The target was the damage-inducible protein DinB.

Target sequence: MSATTVSNAILSKPVISSPARASAVDTLKMLVRYKAWANALTFNSVMQLPEGEALRPRQTRFGNMVHTLNHVYVIDDIFQHHLLGKKHGYTARNTEITPAFDELWQAVQVMDRWYVDVVDSWSDEDLATAVHFEFVGGGQGVMTREEIVLHIVNHGTYHRGFVGDMMYQVPVTPPSNDLPVYIRDCHRQGG

Starting binder sequence: MSSYEKRALEVFEKLLAMAREKYGGKLDKKLRKQFREALEDGTAEAFLHKLRKSLGDDSDDDLDY

The predicted pose of the binder on its target:
Amino acid sequence: MSATTVSNAILSKPVISSPARASAVDTLKMLVRYKAWANALTFNSVMQLPEGEALRPRQTRFGNMVHTLNHVYVIDDIFQHHLLGKKHGYTARNTEITPAFDELWQAVQVMDRWYVDVVDSWSDEDLATAVHFEFVGGGQGVMTREEIVLHIVNHGTYHRGFVGDMMYQVPVTPPSNDLPVYIRDCHRQGG
Amino acid sequence: MSSYEKRALEVFEKLLAMAREKYGGKLDKKLRKQFREALEDGTAEAFLHKLRKSLGDDSDDDLDY
Repeated sequence: MSATTVSNAILSKPVISSPARASAVDTLKMLVRYKAWANALTFNSVMQLPEGEALRPRQTRFGNMVHTLNHVYVIDDIFQHHLLGKKHGYTARNTEITPAFDELWQAVQVMDRWYVDVVDSWSDEDLATAVHFEFVGGGQGVMTREEIVLHIVNHGTYHRGFVGDMMYQVPVTPPSNDLPVYIRDCHRQGG
Repeated sequence: MSSYEKRALEVFEKLLAMAREKYGGKLDKKLRKQFREALEDGTAEAFLHKLRKSLGDDSDDDLDY
């Protein structure tokens, strides 16, 4: 009787294909989750700095750690508007007035969740959709959805590198927020 | 003074110092008045941006980062 039960699986077994390799959209889903994870580590580390260090003037493009992170948020917000087909109100790629740290962190969490959700809503075919926009300061641009997401993930990583370098100058050790750490500790653990 | 106004004032004082180096302090009274008006009107961000550009800081002309 048990052998007959096994043969039932054989007789009616659907065609089971091999697991597909990760698609481009699956890679982007991983990357936006990596972005959110890396931001959380970085913002939590900035939160734990000695008083005044996050805003301490340094020889860097945007003056200090918080203003550097604000620039990343502004670019994320600009590209969110482009993906939504909406006009934004920015006249520069940062703000003159740095937001309060906790307000910035809250805004970043909302933004990171939005990018995860929007990429989760896409199929692989949706990645080739062209997005037309105006650059801040003028000029026309076009990027695919895939290119935009690659940009904001890469751009966030780029500037978190400067924040990490500023942390060494405090000194504190910056968080281990590299992609292989995310893959090992989060993505392969059930993410 | 609110936390926002304190942060705006910090940016303004840095830009005012740059203006003093360039124009010898002749614009201090005018700029302080304009800054206070911008705070009252909710236009401090735009005022500070315009002031920075007028001082020759075009760092926002680059490509997206």

All structures and binding effects described here were predicted computationally, and none is an experimental observation.

## Variant 1

E45→H/D64→W/Y65→D scored far below the starting design. Binder E45 had hydrogen-bonded to the backbone of target E96 and I97, Y65 had made a backbone hydrogen bond to target H155, and D64 had only grazed target I75 and R93. No reliable complex was modelled, so the responsible mutation could not be identified.

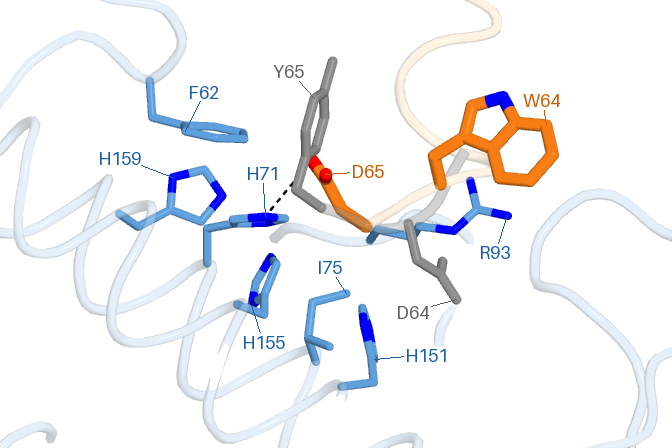
Y65→D and D64→W, with old side chains in gray, new ones in orange and target residues, including H71, R93 and H155, in blue. Dashes in these pictures mark polar contacts in a single prediction; only those that persist from model to model count as bonds in the text.

## Variant 2

L48→F/L63→I/Y65→H was predicted to boost binding and became the current lead. In the binder's C-terminal loop, L63 had scarcely reached target R93, whereas I63 packed against target R61, F62, R93 and N94 and bonded through its backbone to R93. H65 rested on target R93 and F135, its backbone hydrogen bond moving from H155 to H151. F48 in helix 3 retained the leucine's contacts with target E96 and I97. A better-seated tail may explain the gain.

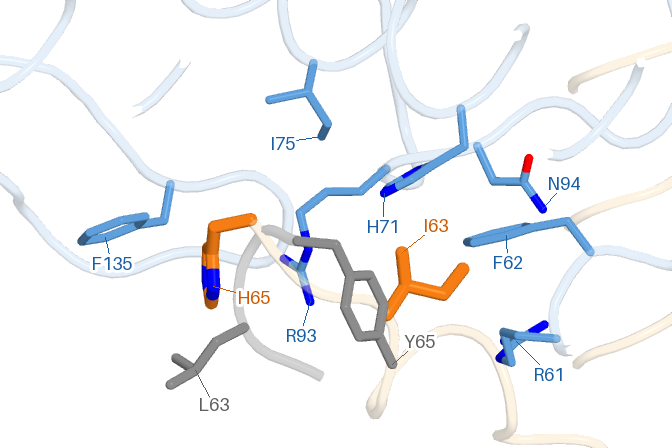
Y65→H and L63→I with target R61, F62, R93, N94 and F135.

## Variant 3

The calculation strongly disfavored E45→D/A46→V/D60→N. Binder D45 kept the glutamate's hydrogen bonds but stopped packing on target I97, position 46 stayed off the interface, and N60 removed a negative charge near target E96. Binder I63 lost target R61, F62 and its bond to R93, suggesting a loosened tail, although the cause was unclear.

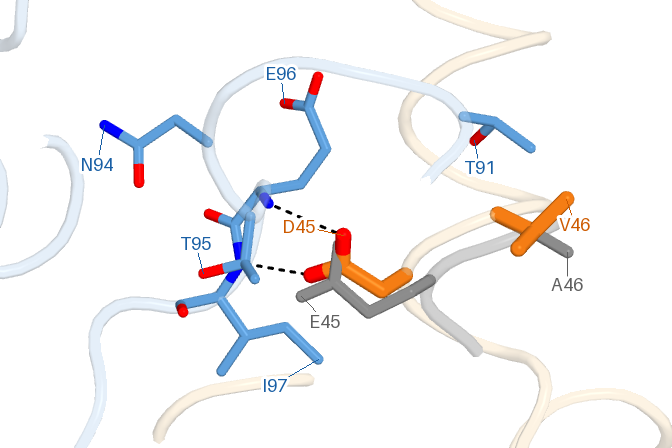
E45→D and A46→V with target T95, E96 and I97.

## Variant 4

L15→F/E45→D/H49→Q scored above the current lead and replaced it. The larger F15 in helix 1 reached target E96, which leucine had not steadily contacted. Q49 hydrogen-bonded to target T91, where histidine had only packed. D45 again held the backbone of target E96 and I97, so the shorter acid was tolerated in this combination.

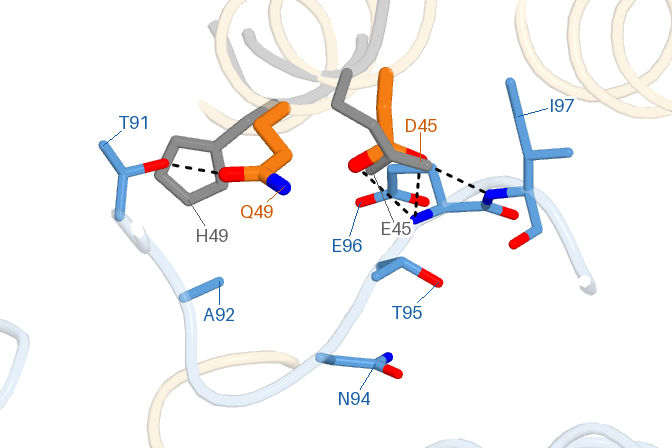
E45→D and H49→Q with target T91, T95, E96 and I97.

## Variant 5

R7→Y/V11→I/R52→S/D62→N was computed to be highly unfavorable, and its placement was uncertain. Binder R7 had hydrogen-bonded to the backbone of target T98, and V11 had packed on target E96 and I97. Binder R52 and D62 had formed salt bridges with target E96 and R61, respectively, and neutralizing both plausibly contributed.

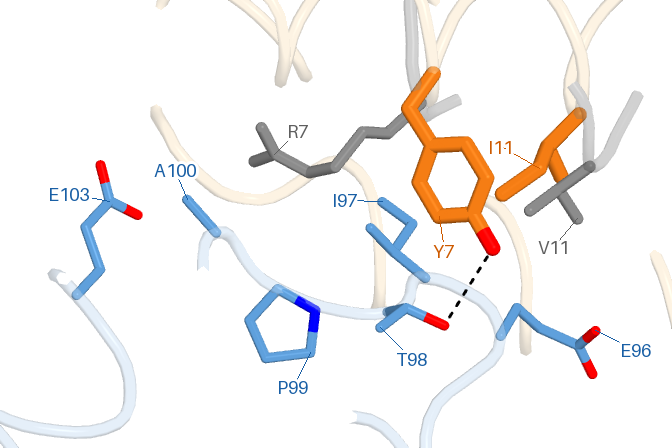
R7→Y and V11→I with target E96, I97, T98 and A100.

## Variant 6

F48→Y/I63→P/D64→P was predicted to diminish binding sharply, with no dependable binding mode. In the current lead, binder D64 hydrogen-bonded to target H71, H155 and H159, and the backbones of I63 and D64 bonded to target R93. Proline lacks both a carboxylate and a backbone NH, and it restricts loop shape. Tyrosine also added a hydroxyl to the ring lying on target E96 and I97.

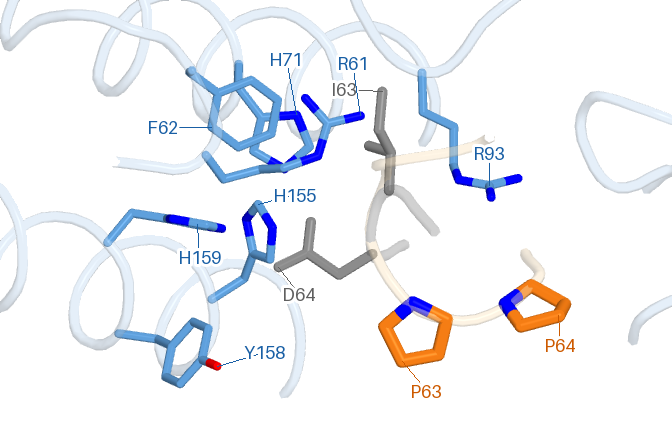
D64→P and I63→P laid onto the earlier design's pose, with target H71, R93, H155 and H159.

## Variant 7

D45→E/Q49→H/I63→D scored below the current lead. The reversions in helix 3 restored packing on target I97 but gave up the hydrogen bond to target T91. Binder D63 formed a salt bridge with target R61 in place of the isoleucine's broad packing and backbone bond, and binder S59 lost its bond to R61. The new charge pair apparently did not cover these losses.

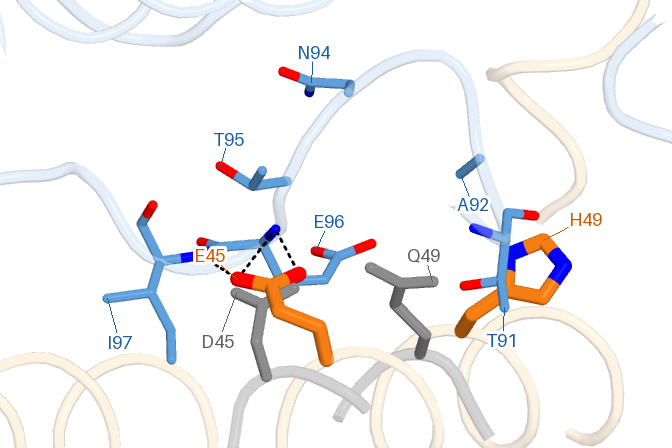
D45→E and Q49→H with target T91, E96 and I97.

## Variant 8

Y4→F/D45→Y/D64→H was strongly disfavored by the calculation, which could not dock it convincingly. Binder Y4 had packed on target I97, and losing its hydroxyl was the mildest change chemically. The other mutations put rings in place of the small acids that bonded to the target's E96–I97 backbone and histidine cluster, a likelier source of the penalty.

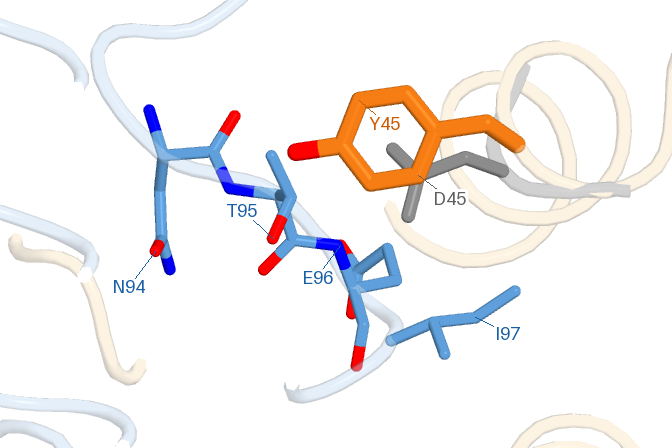
D45→Y laid onto the earlier design's pose, with target T95, E96 and I97.

## Variant 9

F15→H/F48→K/R52→Y/H65→W scored far below the current lead, and no trustworthy interface emerged. Binder F15, F48 and R52 had all met target E96, so the mutations removed nonpolar packing and a salt bridge from one site. Tryptophan also added bulk where H65 had rested on target R93 and F135.

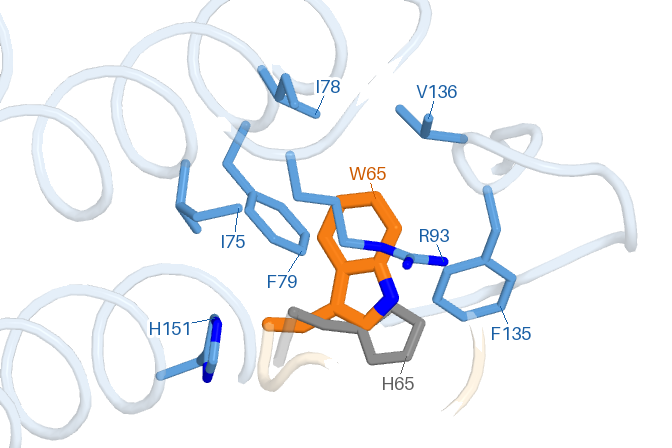
H65→W with target F79, R93, F135 and H151.

## Variant 10

F48→Y/D60→E/I63→V was predicted to diminish binding greatly. Binder Y48 still packed on target E96 and I97. In helix 4, E60 lost the aspartate's salt bridge with target R61 while remaining near the like-charged target E96. The smaller V63 kept target F62 and R93 but not R61 or N94. Uncompensated repulsion and thinner packing may both have mattered.

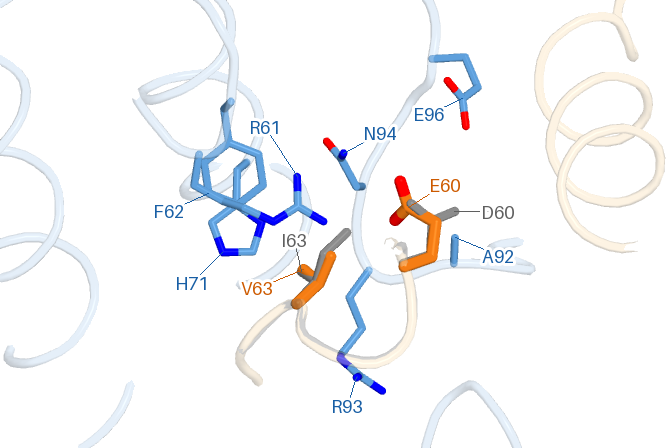
I63→V and D60→E with target R61, F62, R93 and E96.

## Variant 11

The calculation found V11→N/Q49→R/S59→D highly unfavorable and gave no credible complex. Binder V11 had packed on target E96 and I97, a role less suited to polar asparagine. Charged residues also replaced Q49, which had bonded to target T91, and S59, whose backbone had bonded to target R61.

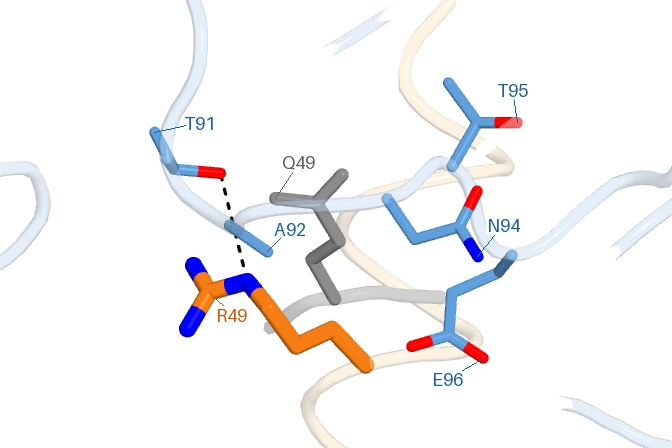
Q49→R with target T91, A92 and E96.

## Variant 12

A44→V/F48→L/I63→M scored about level with the current lead and was not kept. Binder V44, like alanine, only brushed target I97, and L48 retained the phenylalanine's partners. M63 preserved the isoleucine's contacts and added target H71, while binder F15 lost target E96. Positions 48 and 63 thus appeared to accept other sizeable hydrophobic residues.

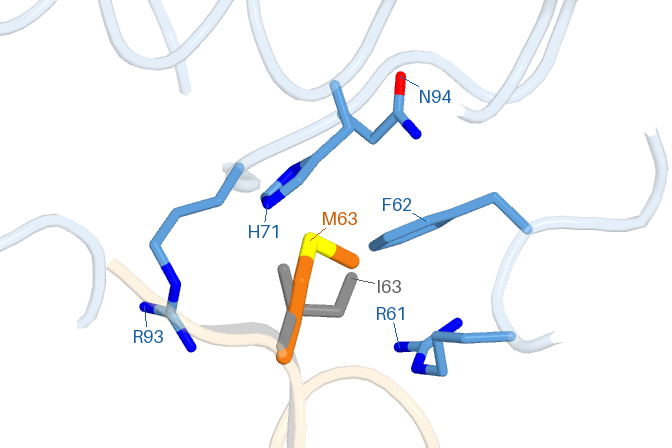
I63→M with target R61, F62, H71, R93 and N94.

## Variant 13

S2→T/A46→V/D58→H/D60→N was favored by the calculation and became the current lead. Binder positions 2, 46 and 58 had no persistent target contact before or after. N60 gave up the salt bridge with target R61 but packed on target A92 and hydrogen-bonded to target E96, replacing repulsion with attraction. Binder Q49 also engaged A92. Because A46→V and D60→N had both appeared in variant 3, any benefit from them probably depended on the surrounding sequence.

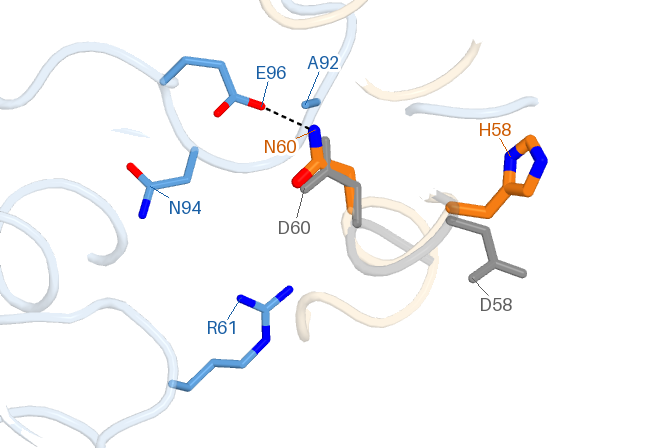
D60→N and D58→H with target R61, A92 and E96.

## Variant 14

R7→Q/F48→Y/R52→E/S59→A scored far below the current lead, without a well-defined pose. The charge reversal at binder position 52 replaced the salt-bridge partner of target E96 with a potentially repulsive acid. Mutations also struck R7, which had lain along target T98–A100, F48 on target E96 and I97, and S59 beside target R61.

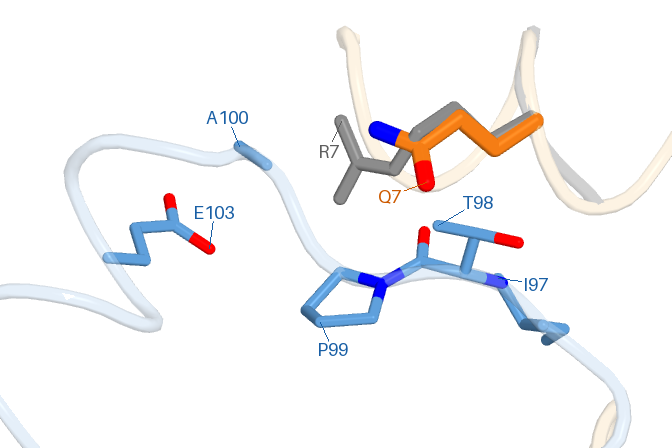
R7→Q laid onto the earlier design's pose, with target T98, P99 and A100.

## Variant 15

F48→M/Q49→M/R52→Y was computed to be strongly unfavorable, and its orientation on the target was unresolved. All three helix 3 residues had contacted target E96. Methionine could not reproduce the amide hydrogen bonds of Q49 to target T91 and A92, nor tyrosine the salt bridge of R52.

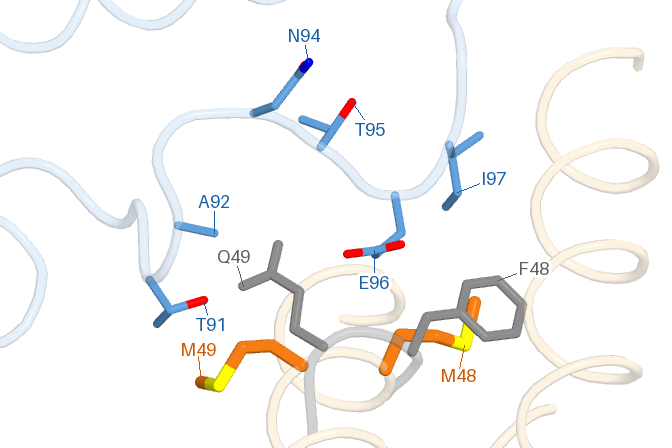
Q49→M and F48→M with target T91, A92, E96 and I97.

## Variant 16

A8→G/D45→N/D61→G/D64→E was predicted to diminish binding substantially. Binder G8 lost most of the alanine's contact with target I97, G61 lost a backbone bond to target R93, and both glycines may have destabilized their helices. N45 kept its hydrogen bonds. E64 still bonded to R93 but not to target H71, H155 or H159, suggesting that this cluster suited the shorter aspartate.

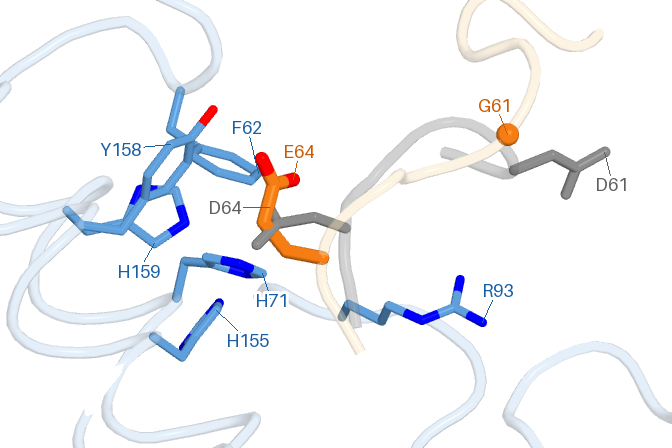
D64→E and D61→G with target H71, R93, H155 and H159.

## Final design and target preferences

Variant 13, which carried forward the mutations of variants 2 and 4, was the best overall. It scored far above the starting design and had a confidently predicted interface.

Final binder sequence: MTSYEKRALEVFEKFLAMAREKYGGKLDKKLRKQFREALEDGTADVFFQKLRKSLGDHSNDDIDH

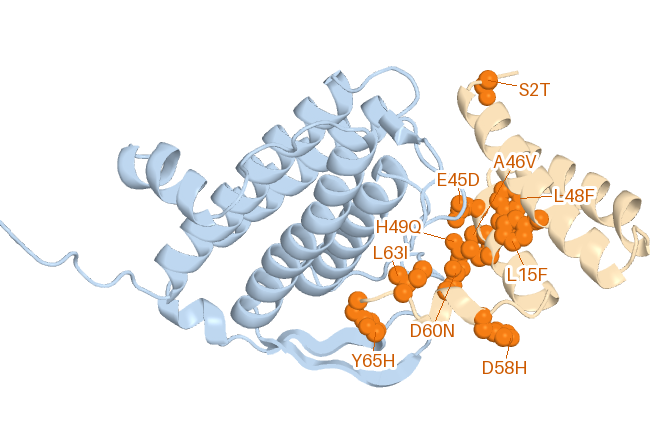
The final complex, with the target in pale blue, the binder in pale orange and side chains differing from the start as orange spheres.

Since mutations were always combined, preferences at single positions were inferred. The predictions favored enclosing target E96 and I97 with nonpolar packing from binder Y4, A8, V11, F15 and phenylalanine or leucine at 48. Around this patch, they favored an acid at 45 for the exposed target backbone, R7 for target T98–A100, R52 for the charge of target E96, and neutral amides at 49 and 60 for target T91, A92 and E96.

In the binder's tail, the predictions favored isoleucine or methionine at 63 against target F62 and R93, aspartate at 64 for target H71, H155 and H159, and histidine at 65 beside target R93 and F135. Disfavored combinations included those replacing R7 or R52, replacing D64 even with glutamate, or placing a ring at 45, tyrosine at 48, a smaller or charged residue at 63, prolines in the tail or glycines in the helices.